# Interface variants of a minibinder against a Chitinophagaceae DNA repair protein

The target is a DNA repair protein from Chitinophagaceae, or possibly one domain of it.

Target sequence: MNIRLKPHQKIHIQSSSDIYQILQPIFRRYSKLDRDREHLWMMTLDGSQTVRKLELLGLGTQRTVLIDPMEVYHRALLRRAASIVVIHNHPSGSLKPSRADKTATEKLMEASRFLNIRLLDHLIISEDEYFSFLDQGVFETLAPDNDPGLETRKLIMFNSILAMD

Starting binder sequence: MKAASIFFSITFLVLIIKRAPGERDILLDAFLHKLFKMDPSLEKDEETIREIVFYAVGKTGKQLKEVYDKLKANPNATVEDILKYVLQ

Here is the predicted structure of the unmutated complex.
């Protein structure tokens, strides 16, 4: 579902704080009941890192919204995105990334290389705070460029994608 | 880019197309734009890559995996070899 952005929200992104300033008022407008559900958003940016669109990709009729690389990059291709940001919340309000969040992020980082669509950041948000995978150095620990296990993870990811068929 | 990597990217696109077959042309055009930005030398292979995608859409995940494994075993494979394996 596309979330209508006002012109002042279509800014050049320079930091994770810029991303959160867009998401925070949108998330705060939800009722408490709705905020207690897991939401998955994708932000798409052009080649200048200017915000083009914000989309809700998943909403918690499930206990946890799965971050599906196929759905993310399907939408990113349709939008002709140069780069994307993935954002979600936890029903508990926790900002701590789960093992599932880290695993999904690894898959997104690998898929970004195959489609040449850069994953700029992954944010976990609450009403008042956020956690940035980029700012906290988590991206560097998940997929370093010289990781000797990279080919094995590509194979696992490839088999996982095919199994979803 | 190595042929195995090219085909892995194509496989990801094919799985997306299978989920949204009415969007094939838009998705393929967007993919080629991204691929050619990644490796401009592939622009000469555009028509061959379009054929690879056309035939790969009709393949099962198992068949696509078999093609990928053949390409990994042949590090000197070309874009034409990708088409050859997909047609087998």
């Amino acid at each position: 579902m596309n979330i209508r952005l006002k012109p002042h929200q279509k800014i050049h992104i320079q930091s994770s704080s810029d991303i959160y300033q867009i998401l925070q008022p949108i998330f705060r407008r939800y009722s408490k009941l709705d905020r207690d559900r897991e939401h998955l958003w994708m932000m798409t940016l052009d080649g200048s890192q200017t915000v083009r669109k914000l989309e809700l990709l998943g909403l918690g009729t499930q206990r946890t919204v799965l971050i599906d690389p196929m759905e993310v990059y399907h939408r990113a291709l349709l939008r002709r995105a140069a780069s994307i940001v993935v954002i979600h919340n936890h029903p508990s309000g926790s900002l701590k990334p789960s093992r599932a969040d880290k695993t999904a992020t690894e898959k997104l980082m690998e898929a970004s290389r195959f489609l040449n669509i850069r994953l700029l950041d992954h944010l976990i948000i609450s009403e008042d705070e956020y956690f940035s995978f980029l700012d906290q150095g988590v991206f560097e620990t998940l997929a370093p460029d010289n990781d000797p296990g990279l080919e094995t993870r590509k194979l696992i990811m490839f088999n996982s994608i095919l199994a979803m068929d | 880019m190595k042929a195995a990597s090219i085909f892995f990217s194509i496989t990801f696109l094919v799985l997306i197309i299978k989920r949204a077959p009415g969007e094939r042309d838009i998705l393929l055009d967007a993919f080629l734009h991204k691929l050619f930005k990644m490796d401009p030398s592939l622009e000469k292979d555009e028509e061959t890559i379009r054929e690879i995608v056309f035939y790969a859409v009709g393949k099962t995940g198992k068949q696509l995996k078999e093609v990928y494994d053949k390409l990994k075993a042949n590090p000197n494979a070309t874009v034409e070899d990708i088409l050859k394996y997909v047609l087998q």

All structures and outcomes here are computed predictions, unconfirmed by experiment.

## Round 1: S to L at position 9, E to F at position 23, K to T at position 34

With these edits, predicted binding is greatly weakened relative to the starting binder, which remains the working design. Binder S9 and K34 originally hydrogen-bond to the target backbone at F114 and A81, and binder E23 to target H74. Leucine and phenylalanine side chains cannot form such bonds, and threonine is probably too short to replace lysine. The variant has no reliable pose in which to check this reasoning.

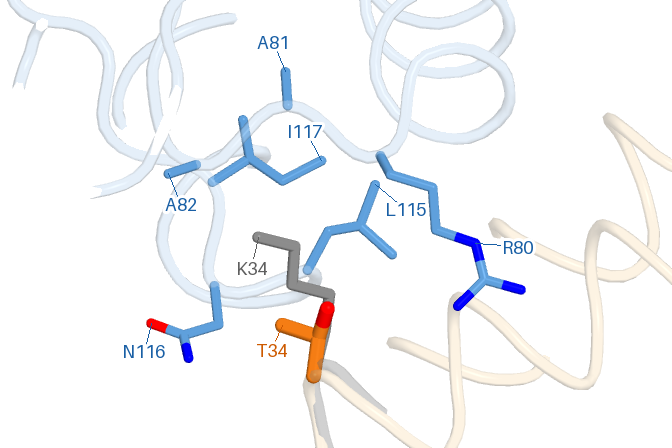
K to T at position 34, overlaid on the earlier pose near target A81 and N116, with the old side chain gray, the new one orange and target residues blue. Throughout, dashed lines are the polar contacts of just the one model drawn; the text follows the consensus of the predictions, so the two can differ.

## Round 2: E to L at position 23, A to R at position 30, Y to W at position 68

The binder with these edits is a far weaker predicted hit than the working design, and its placement is uncertain. Binder A30 normally sits against target L77 and R80, where arginine would add bulk and a repelling charge. Binder L23 also forfeits the side-chain bond to target H74, while W68 puts a larger ring beside target F158.

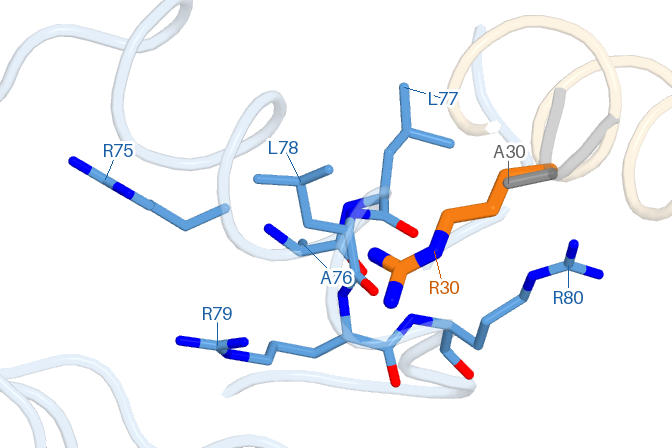
A to R at position 30, overlaid on the earlier pose near target L77 and R80.

## Round 3: R to Y at position 19, F to L at position 31, M to L at position 38

These edits are expected to weaken the complex severely. In the working design, R19 forms salt bridges with target D68 and E71, while F31 and M38 rest on target L115 and N116. Removing the positive charge beside that acidic pair is a plausible cause, but no dependable pose emerges, and either leucine could contribute.

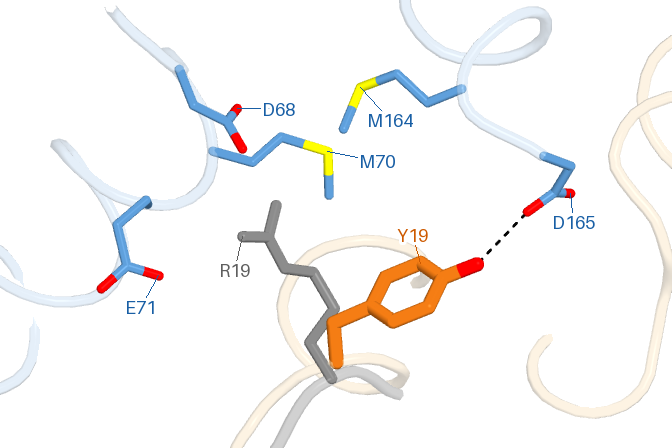
R to Y at position 19, beside target D68, M70 and E71.

## Round 4: F to D at position 8, S to V at position 9, E to S at position 23

Predicted binding falls far below that of the working design, with no settled pose. Binder F8 lies against target F114 and F158, a nonpolar setting likely to disfavor aspartate. Valine also removes the hydroxyl of binder S9, and serine at position 23 may not reach target H74.

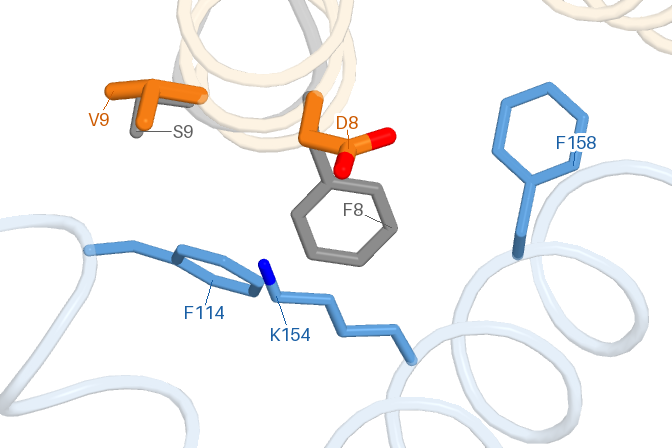
F to D at position 8 and S to V at position 9, beside target F114, K154 and F158.

## Round 5: L to M at position 13, E to T at position 23, M to I at position 38

This binder is modelled as a much weaker hit than the working design and cannot be placed reliably. Binder L13 only grazes target L77, whereas E23 bonds to target H74 and M38 leans on target N116. Threonine and isoleucine branch close to the backbone, so they may both shorten the reach of the binder's second helix and fit it less comfortably.

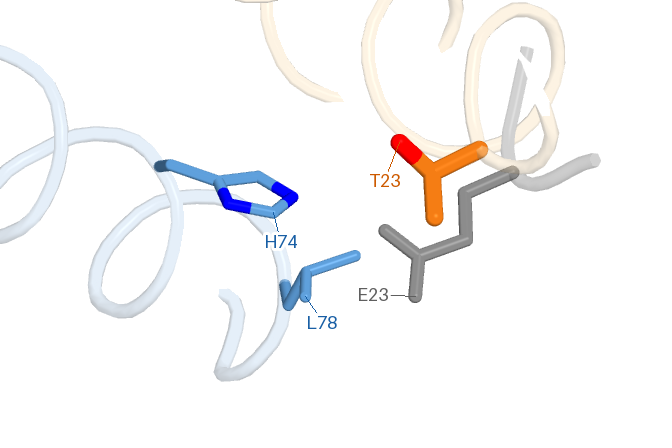
E to T at position 23, beside target H74 and L78.

## Round 6: A to D at position 30, Y to M at position 68

The pair is expected to weaken the complex greatly, leaving its geometry uncertain. Aspartate might seem suited to target R80, but binder A30 also touches the nonpolar target L77, where burying a charge could be costly. Methionine meanwhile removes the binder ring that meets target F158, and the effects cannot be separated.

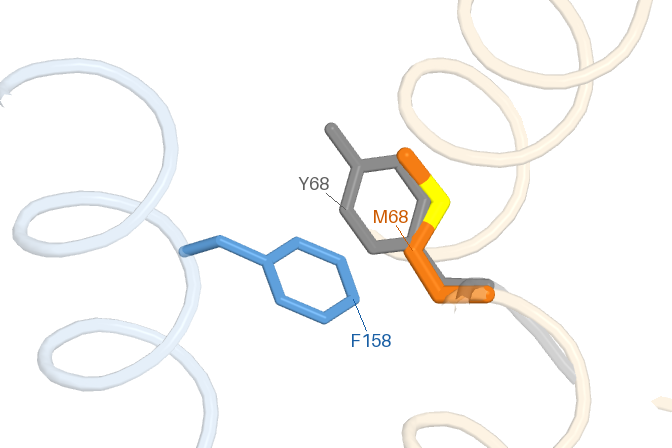
Y to M at position 68, overlaid on the earlier pose near target F158.

## Round 7: I to M at position 16, L to F at position 27, K to I at position 34

Computed binding is sharply weakened relative to the working design, and the new contacts are unresolved. Binder I16 and L27 fit against the target helix bearing M70, H74, L77 and L78, where longer or bulkier groups may be crowded. Isoleucine also lacks the amine that binder K34 offers to the backbone of target A81.

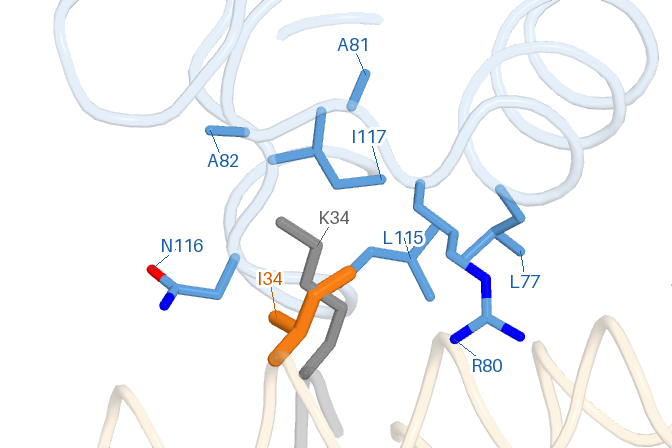
K to I at position 34, beside target A81, N116 and I117.

## Round 8: L to M at position 15, E to D at position 23

The binder with these edits is a stronger predicted hit and becomes the working design. Binder M15 keeps leucine's contacts with target M70, I161 and L162 and extends to D165. Binder D23, like the glutamate before it, bonds to target H74 and touches L78. Elsewhere, binder L64 now meets target L162. Methionine's reach or the shorter, less flexible acid could explain the gain, but neither is tested alone.

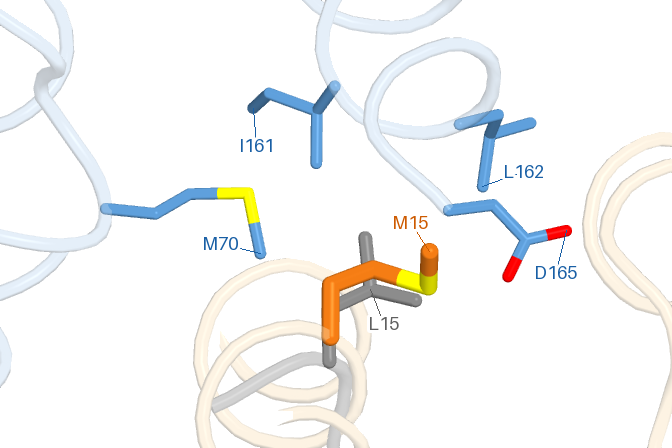
L to M at position 15, beside target M70, I161, L162 and D165.

## Round 9: I to M at position 16, L to F at position 27, G to I at position 61

These edits are expected to give a far weaker complex than the new working design, and yield no trustworthy pose. The first two recur from round 7, adding to the suspicion that the surface around target H74 prefers binder I16 and L27. However, binder G61 lies just within reach of target L162, and isoleucine could clash there.

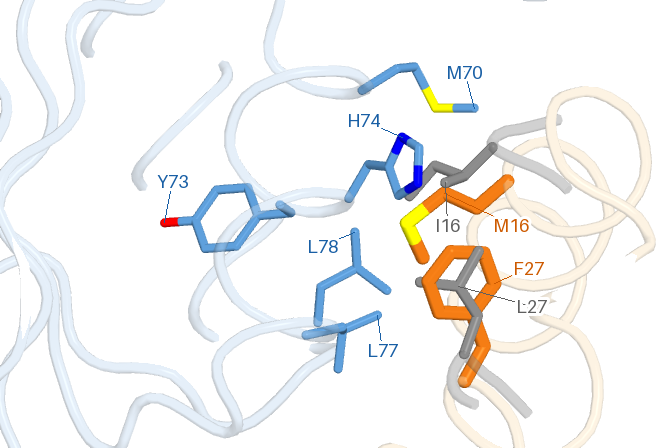
I to M at position 16 and L to F at position 27, beside target M70, Y73, H74, L77 and L78.

## Round 10: F to Y at position 12, I to F at position 26, Y to K at position 68

Predicted binding improves, and all three edits enter the working design. Binder Y12 retains target M70, A111, L115 and I161 as neighbors, but exchanges P69 and Y73 for F114 and M157. No hydrogen bond to the target appears for its hydroxyl, so any benefit may come from how the ring sits. Binder F26 reaches target R80 as well as L78, and binder K68 adds target L155 to F158. Any of these could contribute.

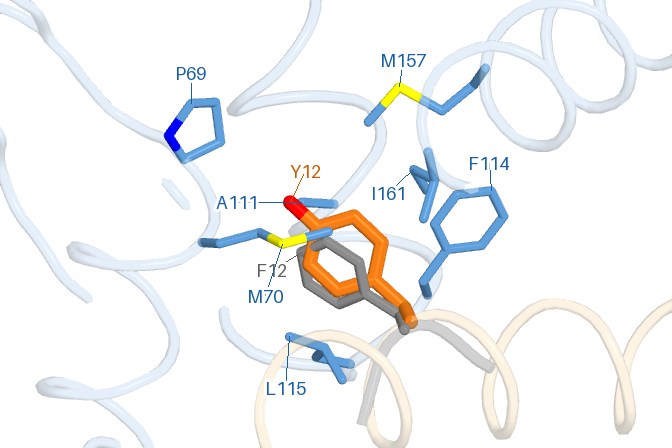
F to Y at position 12, among target M70, A111, F114, L115, M157 and I161.

## Round 11: Y to F at position 12, L to I at position 64, K to Y at position 68

This binder is a much weaker predicted hit than the working design. Binder F12 regains target Y73 but loses F114 and M157, and binder Y68 loses target L155. Binder I64 keeps the contact with target L162, which binder K65 now joins. Undoing the edits at positions 12 and 68 may cost useful packing, though the differently branched I64 could also be responsible.

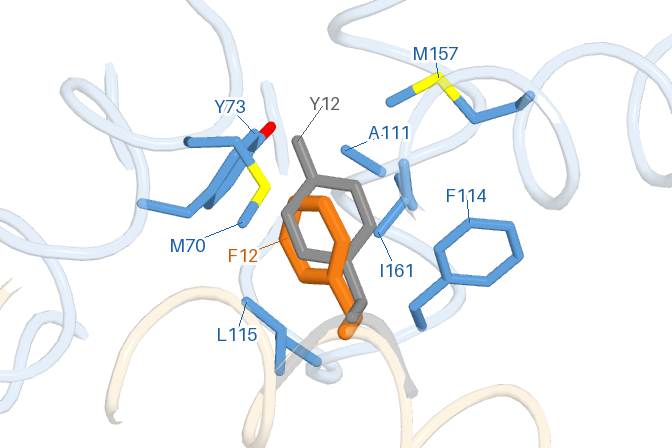
Y to F at position 12, among target M70, Y73, F114, L115 and M157.

## Round 12: F to Y at position 26, K to L at position 34

These edits are expected to weaken the complex markedly, and the binder finds no convincing position. Tyrosine adds a hydroxyl to the ring facing target L78 and R80. Leucine, like threonine and isoleucine earlier, probably cannot replace lysine's long reach to the backbone of target A81, making binder position 34 the likelier cause.

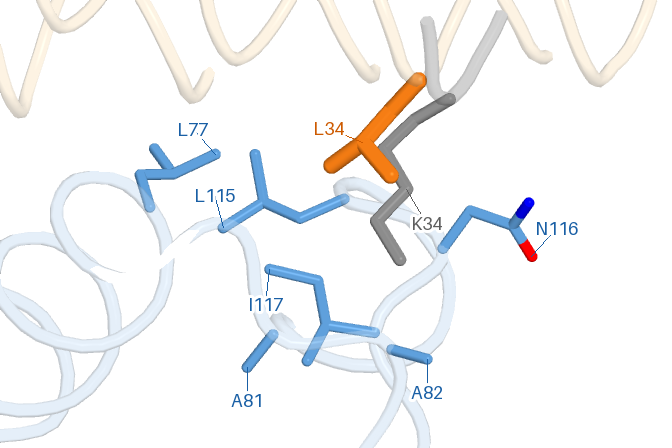
K to L at position 34, beside target A81, N116 and I117.

## Round 13: F to Q at position 8, H to D at position 33, K to Y at position 68

Modelled binding improves on the working design, and these edits are carried forward. Binder H33 has no steady partner, whereas D33 forms a salt bridge with target R80, a plausible but unisolated source of the gain. Binder Q8 still lies against target F114 and F158, and Y68 keeps target F158 while giving up L155. Elsewhere, binder Y12 gains target F158, R19 gains a salt bridge with target E71, and K65 gains target L162, while M15 loses target M70.

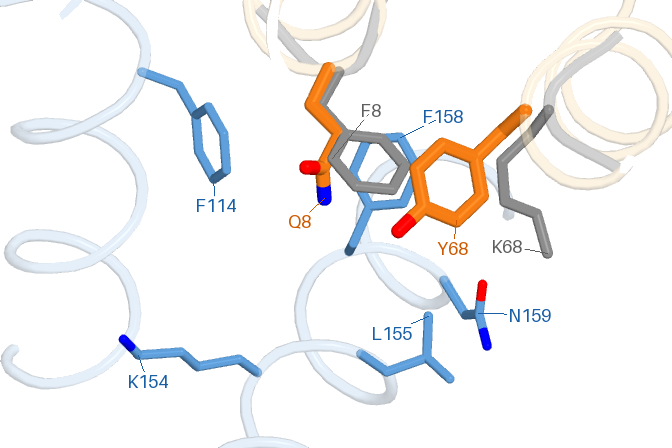
F to Q at position 8 and K to Y at position 68, beside target F114, L155 and F158.

## Round 14: F to S at position 31, K to N at position 59, G to A at position 61

The edited binder is predicted to be a far weaker hit than the working design, with no well-defined pose. Serine removes the ring that binder F31 sets against target L115. Alanine may disturb the hydrogen bond from the backbone of binder G61 to target D165, a residue that binder K59 only brushes.

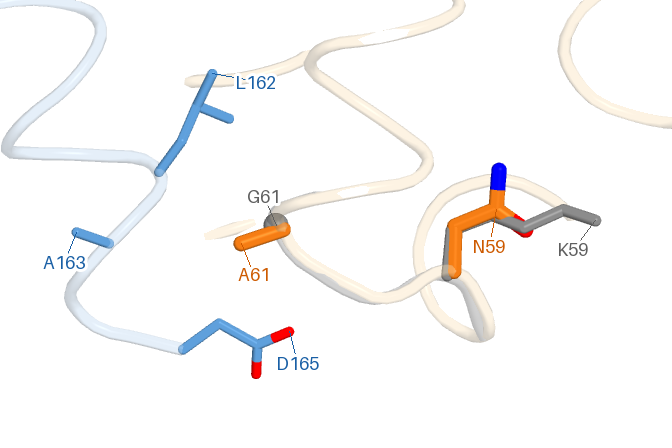
G to A at position 61 and K to N at position 59, overlaid on the earlier pose near target L162, A163 and D165.

## Round 15: L to A at position 13, R to Q at position 19, F to V at position 31

This combination is expected to weaken the complex severely, and its arrangement remains uncertain. As in round 3, the binder loses both the charge facing target D68 and E71 and the ring facing target L115, so their contributions stay entangled. Binder L13 makes little target contact, though shrinking it might affect the binder's own fold.

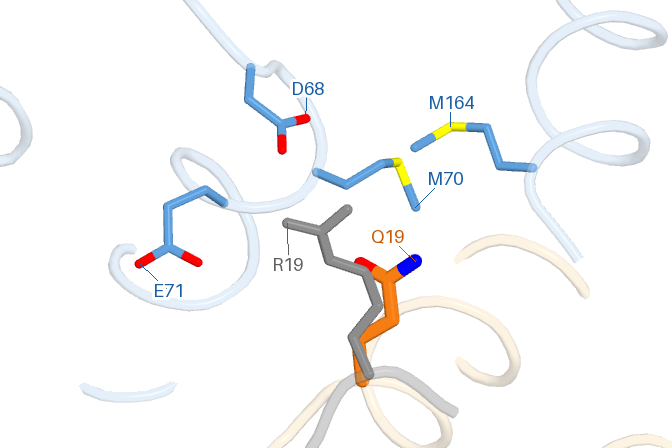
R to Q at position 19, overlaid on the earlier pose near target D68, M70 and E71.

## Round 16: T to K at position 11, Y to Q at position 12, D to N at position 23

Predicted binding is greatly weakened relative to the working design, without a reliable pose. Lysine brings charge to where binder T11 meets target F158 and L162, and glutamine probably underfills the hydrophobic site of binder Y12. Asparagine can still hydrogen-bond, but lacks the charge that may help binder D23 engage target H74.

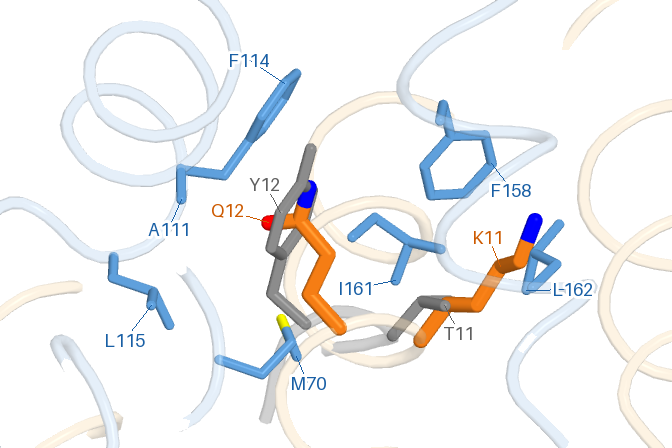
Y to Q at position 12 and T to K at position 11, overlaid on the earlier pose near target F114, L115, F158 and L162.

## Round 17: Q to F at position 8, S to V at position 9, K to T at position 59

The binder with these edits is a far weaker computed hit than the working design. Binder F8 adds contacts with target K154 and M157, but V9 loses serine's bond to the backbone of target F114, and T59 has no steady partner. Nearby packing shifts too, with binder T11 leaving target L162 and Y12 trading target F158 for M157. Since earlier working designs carry F8, the lost hydrogen bond is a reasonable suspect.

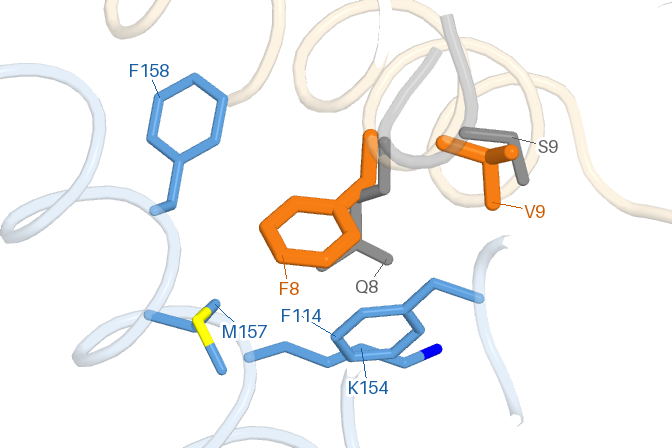
Q to F at position 8 and S to V at position 9, beside target F114, K154, M157 and F158.

## Round 18: Q to M at position 8, L to Y at position 27, K to Q at position 34

These edits are expected to weaken the complex greatly, so the working design stands. Binder M8 adds target L155 and M157. Binder Y27 hydrogen-bonds to target H74 but leaves L77, and it appears to displace binder D23, which loses target H74 and L78. Binder Q34 adds a bond to target N116 while giving up A81 and I117. The new interactions apparently fail to repay those lost.

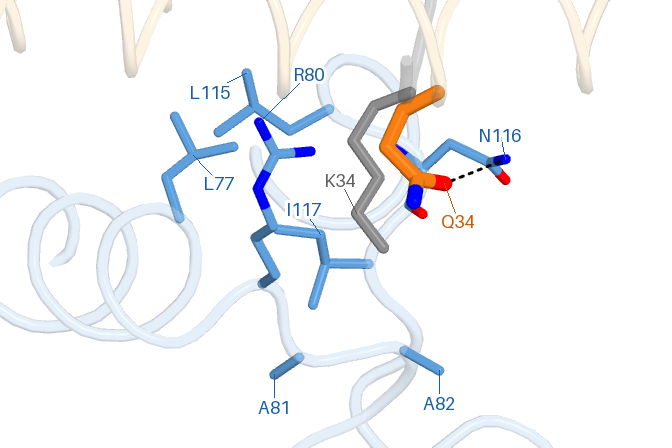
K to Q at position 34, beside target A81, N116 and I117.

## The final design and what the target favors

The best design is that of round 13, predicted to bind far better than the start. It differs from the starting binder in carrying Q8, Y12, M15, D23, F26 and D33.

Final binder sequence: MKAASIFQSITYLVMIIKRAPGDRDFLLDAFLDKLFKMDPSLEKDEETIREIVFYAVGKTGKQLKEVYDKLKANPNATVEDILKYVLQ

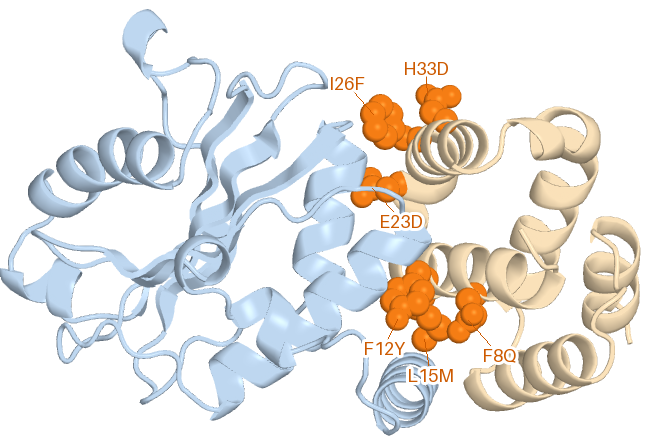
The final complex, with the target pale blue, the binder pale orange and side chains that differ from the start as orange spheres.

Because every round combines edits, the preferences of single positions are inferences. On the binder's first helix, the predictions favor an aromatic residue at position 12, preferably tyrosine, among target M70, A111, F114, L115, F158 and I161. Binder T11, M15 and I16 extend that packing, and position 8 accommodates neutral glutamine. The favored polar anchors are serine at position 9 for the backbone of target F114 and arginine at position 19 for target D68 and E71.

On the second helix, they favor aspartate at position 23 for target H74, aspartate at position 33 for target R80, and lysine at position 34 for the backbone of target A81. Nonpolar binder F26, L27 and a small A30 cover target L77, L78 and R80, while F31 and M38 meet target L115 and N116. On the fourth helix, binder G61, L64, K65 and Y68 line the target's end, from F158 to D165.

The predictions disfavor variants that put charge at binder positions 8, 11 or 30, enlarge positions 27 or 61, remove the rings at 12 or 31, or give up the polar anchors at 9, 19, 23 or 34, even in exchange for more packing elsewhere.